The target is the peptidoglycan-binding protein CsiV from Marinobacterium.

Target sequence: MITRFNALLAALLMACAFSAQAAQGDYTVEVLIFSQSGYGDGAAPYELMDANSPPPAIAESSQPSPYNGLPFSQLESLPRDRFQLGDDAARLRREGYQILWHGGWYQNVSTGRNPYVRIQSGDGRVDGVIKVDRGRYLHFKPDLLLSRSAAAETASPRYRFKQSRRMRSEQLHYLDHPHFGMLVIINPLR

Starting binder: DFEALLARVLELAERDGGEEFAEIVAENVRRGSRPKSPEELAEKARDYIANELENFLAAHPDLAARPGELTDEELRVILADIPFKALRAARI

This is the structural model for those sequences.
């Protein structure tokens, strides 16, 4: 029990003095967006914290700030044989989740300004932008309108998925939402 | 300060979290970065925990305003959130 855990924790404490910086410049970004059946308010929220209310649905006619992102077609897309989340997508499908969008791209992530990348699914369930910034750390900033159903002929509720998460490169991150989920991994190319 | 809070979180994780906490975080790290040594695994795991603590505090500004005054129970909520997110990532 204690020996392996203590060794890991002791190494964790020692490692705080030795930061290895990821290579600056080029990165790959891979994003997997899926719908959930709704896990109720209690699956992720903790009773001791009052800040975990799910965001309200956005009326169909509402829009966040203008979507003026760089069209995805202008980016070099990550080829499928380089996906790290392909098996996760297959598992999600087997377990009854719907994959709303799964893709990736190559991006130079500067310490200055970075573009918003436009993300749109063919069935209209995903529309919005993602920004990847870098200061001392990478920040992943989705601002998406998501639907649980294809909205071609009906007024389906849309939910705003807007977050800002500090990311560690080469680590798998999960962004939570009561009705959706997002897996993200960002890797340096060098 | 943040480092003192992180040290308390790690200490409480050792005391209450046990082998399961460490293994969940290690599995998440192995899936993402494929560390080459036990030392690299430990560094990446600490980075993951520190990063999740920062994100948790950003989402809970009332707690972020008083890091030295957080109770052990509030720290246990933080400890539950970290492996929950790691487990979701590793198992999906």

Nothing here was tested at the bench: every structure and every effect on binding is a model's prediction.

## Variant 1

With threonine in place of the binder's Arg31, does the variant retain, exceed or fall short of the binding of its parent, the starting design?

It is predicted to fall short. Arg31, on helix 2, forms a salt bridge with target Asp88 and rests against target Leu172. Short, uncharged threonine probably cannot do both jobs, and the variant finds no reliable placement.

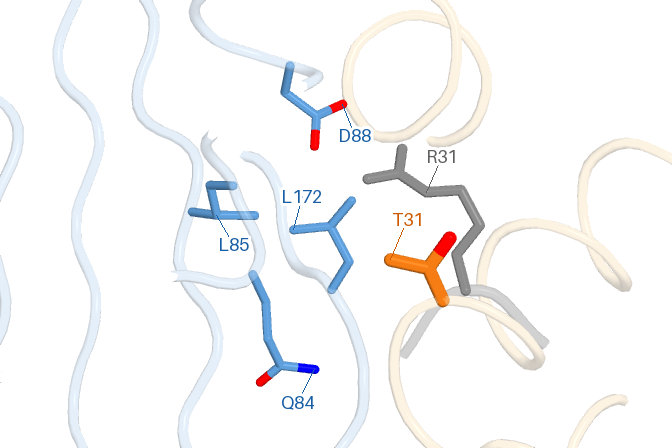
Threonine (orange) in place of Arg31 (gray), with target Gln84, Leu85, Asp88 and Leu172 in blue. Throughout, dashed lines are the polar contacts of just the one model drawn; the description keeps to bonds found in a majority of the models.

## Variant 2

What is the net effect on binding of leucine in place of the binder's Asp81?

A predicted loss, with the binding mode left uncertain. Asp81, on helix 5, has no lasting target contact, so the contacts offer no explanation.

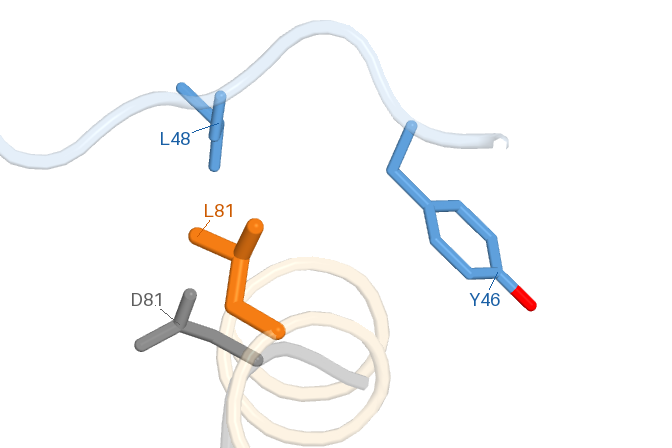
Leucine in place of Asp81, with target Tyr46 and Leu48.

## Variant 3

Would valine in place of the binder's Gly18 make a stronger or a weaker candidate?

Neither; it is modelled as about equivalent. Neither residue at this loop position engages the target. The binder shifts, trading some hydrogen bonds around target Glu170 and Leu172 for others, and the parent stays.

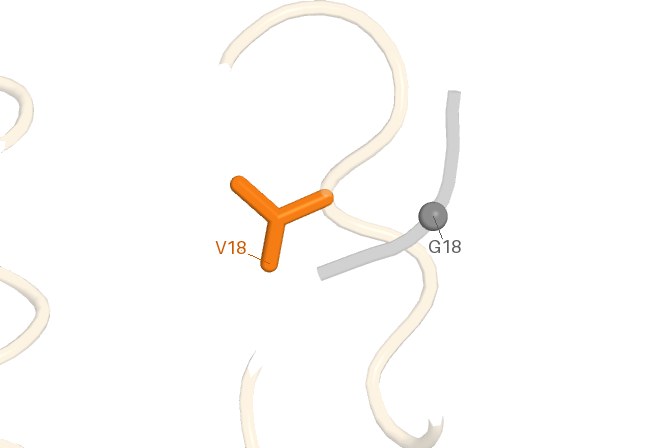
Valine in place of Gly18, with no target residue close enough to draw.

## Variant 4

With arginine in place of Gly32 and aspartate in place of Glu54, does the binder retain, exceed or fall short of the parent's binding?

It is expected to fall short, and has no dependable pose. Gly32 grazes the target's Glu170 to Leu172 stretch, where arginine may not fit. Glu54 pairs with target Arg166, which the shorter aspartate may struggle to reach. Either substitution could be responsible.

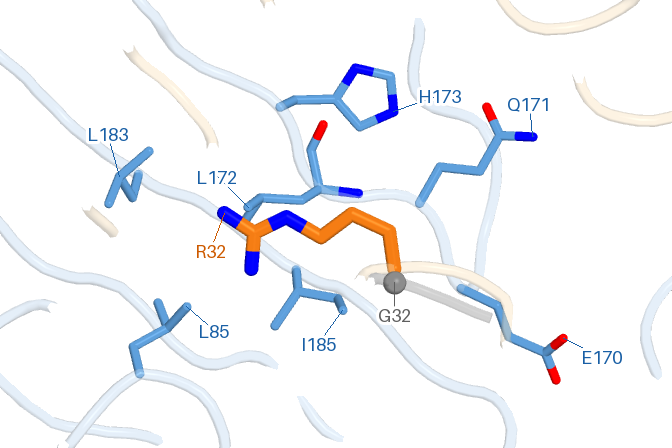
Arginine in place of Gly32, overlaid on the parent's pose, with target residues including Glu170, Gln171 and Leu172.

## Variant 5

What is the net effect of asparagine in place of the binder's Lys44?

A computed loss in binding. Lys44, on helix 3, makes a salt bridge to target Glu170 and a backbone hydrogen bond to target Gln171. The variant cannot be placed with confidence, perhaps because asparagine lacks lysine's reach and charge.

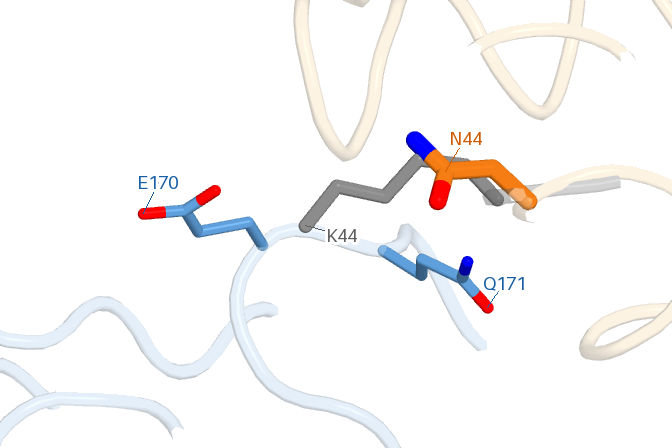
Asparagine in place of Lys44, overlaid on the parent's pose, with target Glu170 and Gln171.

## Variant 6

Would the binder be stronger or weaker with glycine in place of Glu14, lysine in place of Glu19 and glutamine in place of Asn55?

Weaker, the model suggests, with no convincing pose. Only Asn55 has steady contacts, lying against target Arg165 and Arg166 and hydrogen-bonding to the latter's backbone. Glutamine may be too long for that bond, though glycine could also loosen helix 1.

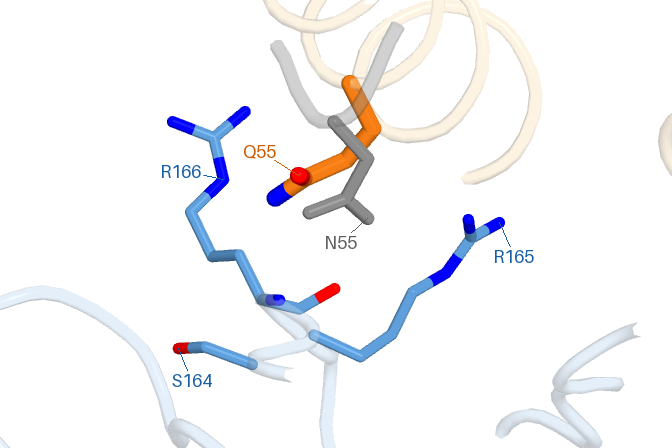
Glutamine in place of Asn55, with target Ser164, Arg165 and Arg166.

## Variant 7

With arginine in place of Ala7, aspartate in place of Ala59 and glycine in place of Arg91, does the binder retain, exceed or fall short of the parent's binding?

It is predicted to exceed it, and becomes the parent. Asp59, on helix 3, gains a salt bridge to target Arg165, while the binder shifts and its Glu52 loses that partner. Gly91 keeps the backbone hydrogen bond to the target's own Arg91 and removes a like charge beside it. Arg7 makes no steady contact. Better charge matching is plausible, but no substitution is tested alone.

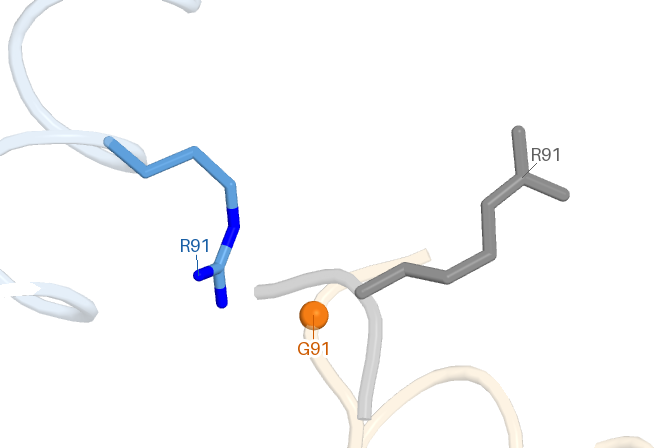
Glycine in place of the binder's Arg91, with the target's Arg91.

## Variant 8

What is the net effect of arginine in place of the binder's Glu14?

A large predicted loss in binding. Neither side chain engages the target from helix 1, yet binder Asn28 loses its hydrogen bond to target Leu172, and binder Tyr48 leaves target His173. New contacts from binder Ala89 and Ala90 do not compensate. The charge reversal presumably acts indirectly.

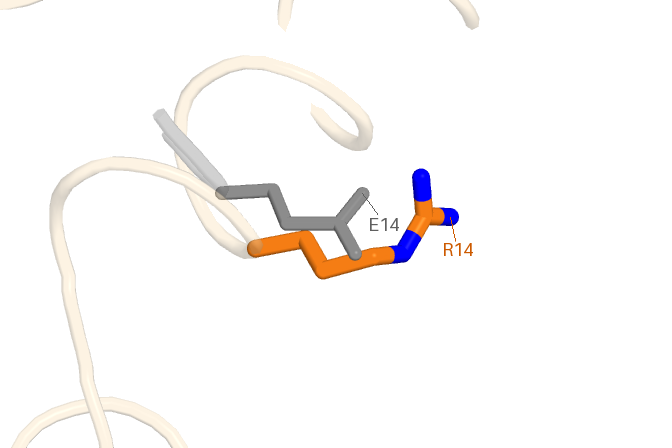
Arginine in place of Glu14, with no target residue in drawing range.

## Variant 9

Would proline in place of Lys44, with leucine in place of Phe84, make a stronger or a weaker binder?

Much weaker, by prediction. Pro44 preserves the backbone hydrogen bond to target Gln171, but proline may strain helix 3. The smaller Leu84 gives up Phe84's packing against target Asp176, and binder Ser33 loses hold of target Glu170. The blame cannot be apportioned.

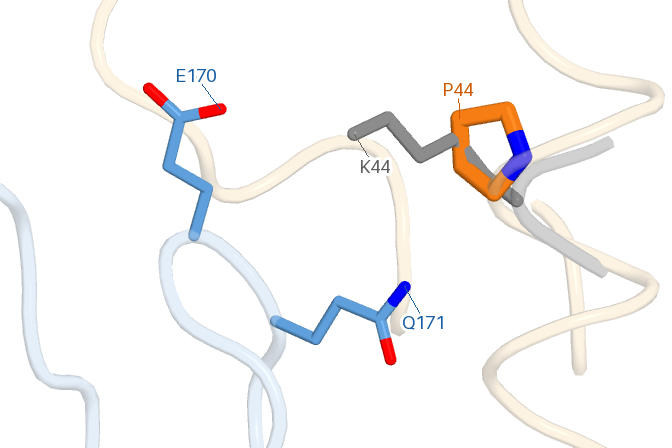
Proline in place of Lys44, with target Glu170 and Gln171.

## Variant 10

With glutamine in place of the binder's Pro83, does the variant retain, exceed or fall short of the parent's binding?

It is computed to exceed it by far, and is the new parent. Neither residue has a steady target contact, but binder Phe84 and Lys85 now settle against target Tyr174, and binder Arg88 against target Phe34. Proline lacks the backbone NH that helices use, so removing it probably lets helix 5 sit better on this aromatic surface.

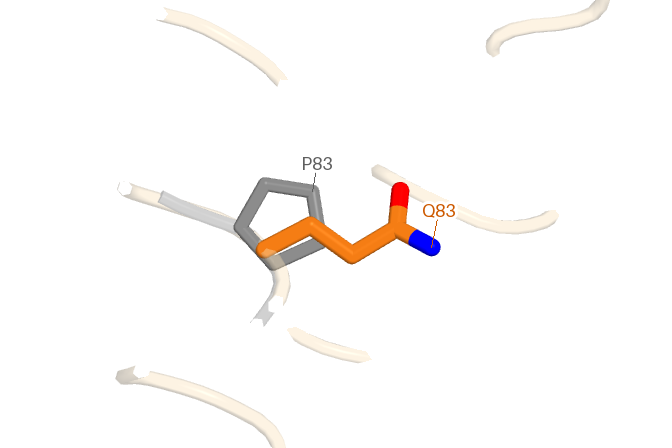
Glutamine in place of Pro83, the old binder overlaid on the new pose, with no target residue near enough to show.

## Variant 11

What is the net effect of alanine in place of both Leu12 and Ile24 in the binder?

A predicted gain in binding, so both substitutions carry forward. Neither position engages the target, but smaller side chains may let helices 1 and 2 resettle. The pose shifts: binder Asn28 packs against target Leu172 and pairs backbones with it, and binder Arg31 gains a backbone hydrogen bond to target Gln84. The recently gained packing of binder Phe84 and Arg88 is lost.

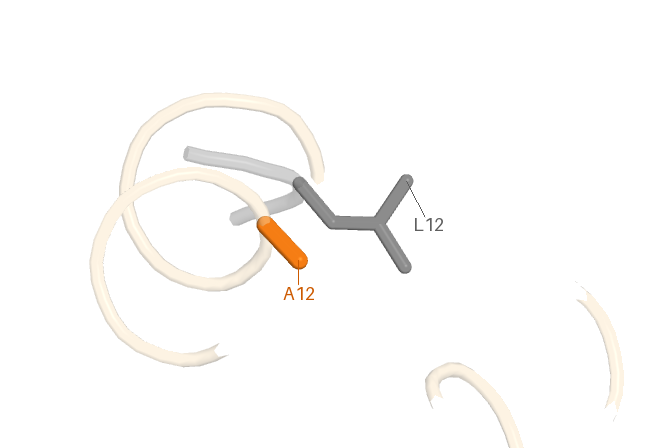
Alanine in place of Leu12, with no target residue close enough to draw.

## Variant 12

Would the binder be stronger or weaker with asparagine in place of Arg31 and methionine in place of Asn51?

Far weaker, according to the model. Asn31 still touches target Leu172 but loses the bonds to target Asp88 and Gln84. Met51 extends its packing to target Tyr137 and His173 but drops Asn51's hydrogen bonds to target Arg166. Extra packing seems a poor exchange for these polar links, though only Arg31 has been replaced alone.

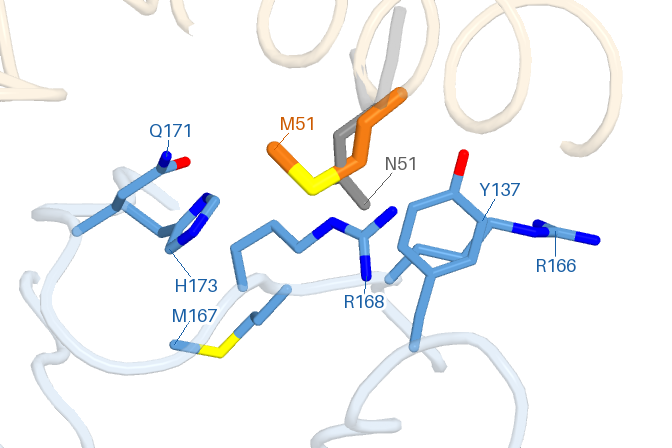
Methionine in place of Asn51, with target residues including Tyr137, Arg166 and His173.

## Variant 13

With phenylalanine in place of both Ser33 and Ala89, does the binder retain, exceed or fall short of the parent's binding?

It is expected to fall far short. Phe33 abandons Ser33's backbone pairing with target Glu170. Phe89 adds target Tyr174 and Leu183 to alanine's contact with Leu172, but the binder moves and its Asn28 comes off Leu172. Bulk at either site may pry helix 2 away.

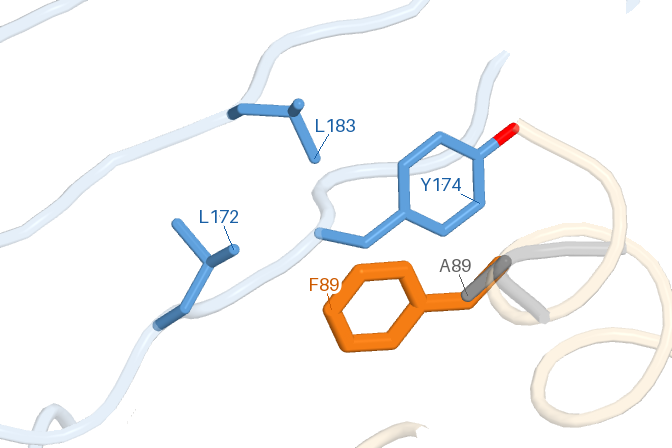
Phenylalanine in place of Ala89, the old binder overlaid on the new pose, with target Leu172, Tyr174 and Leu183.

## Variant 14

What is the net effect on the binder of leucine in place of Asn28, glutamate in place of Asn51 and lysine in place of Arg88?

A large modelled loss in binding. Leu28 touches target Leu172 without the backbone pairing. Glu51 trades hydrogen bonds to target Arg166 for a salt bridge. Lys88 still bonds to target Tyr97 but, lacking arginine's broad donor group, no longer to Gln36 or Tyr174. Each substitution sheds hydrogen bonding, so any could contribute.

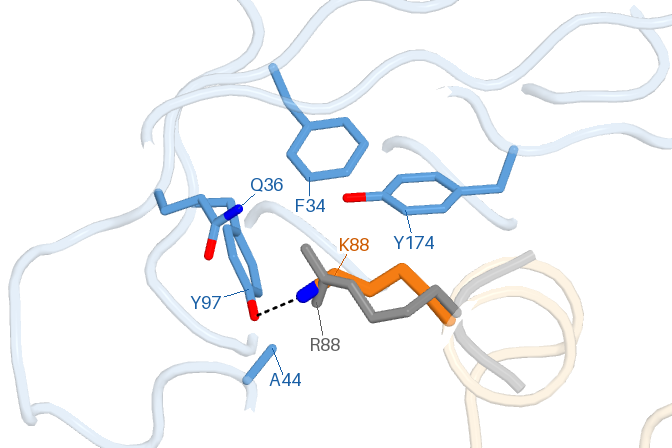
Lysine in place of Arg88, with target residues including Gln36, Tyr97 and Tyr174.

## Variant 15

Would asparagine in place of Ser33, with valine in place of Ala89, make a stronger or a weaker binder?

Much weaker, the prediction says. Asn33 keeps the backbone pairing with target Glu170 and adds hydrogen bonds to target Gln84, Glu170 and Asn187, while Val89 meets target Tyr174 instead of Leu172. As with the phenylalanines, the binder shifts and its Asn28 leaves Leu172, suggesting that at least one site needs to stay small.

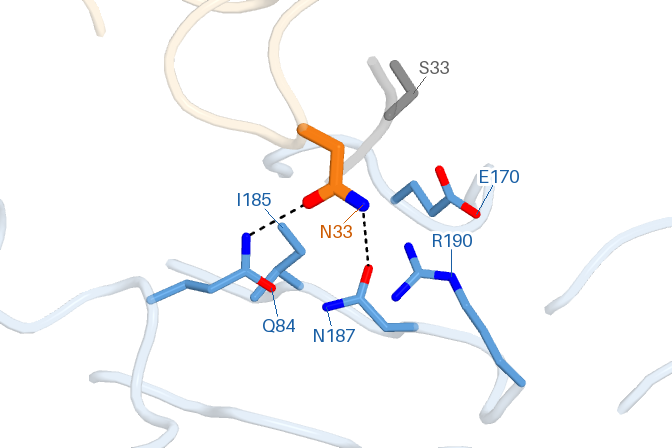
Asparagine in place of Ser33, with target residues including Gln84, Glu170 and Asn187.

## What CsiV asks of a binder

Variant 11 is the best design, predicted to bind far better than the start. It carries Arg7, Ala12, Ala24, Asp59, Gln83 and Gly91.

Final binder: DFEALLRRVLEAAERDGGEEFAEAVAENVRRGSRPKSPEELAEKARDYIANELENFLADHPDLAARPGELTDEELRVILADIQFKALRAAGI

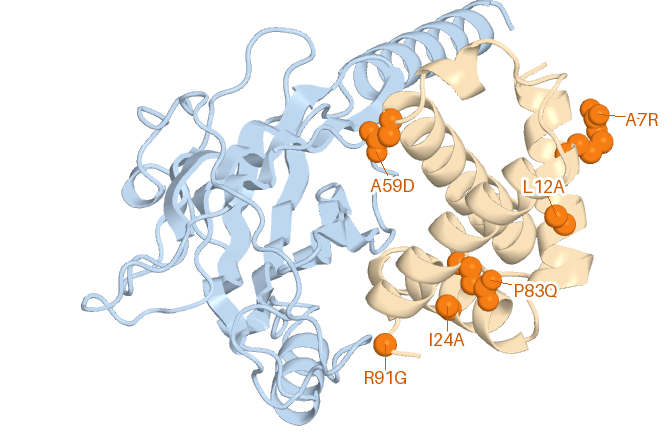
The final complex, with the target pale blue, the binder pale orange and the substituted side chains as orange spheres.

The predictions favor close backbone pairing with target Glu170 and Leu172, through binder Asn28 and the small Gly32 and Ser33. They favor a long, positive Arg31 for target Asp88, with Lys44 and Tyr48 beside target Gln171. The target's Arg165, Arg166 and Arg168 suit an acidic helix 3, bearing Asp59, Glu54 and Asp47, with Asn51 and Asn55 bonding to the Arg166 backbone. On helix 5, the favored set is Phe84 against target Asp176, Arg88 bonding to target Gln36, Tyr97 and Tyr174, and a small Ala89 against target Leu172. Several of these preferences rest on combined substitutions or on contacts alone.

The predictions argue against proline at binder position 83, arginine at 14, leucine at 81, enlarging 33 and 89 together, and trading hydrogen bonds for bulk. Residues that make no steady contact with CsiV still matter, probably because they position those that do.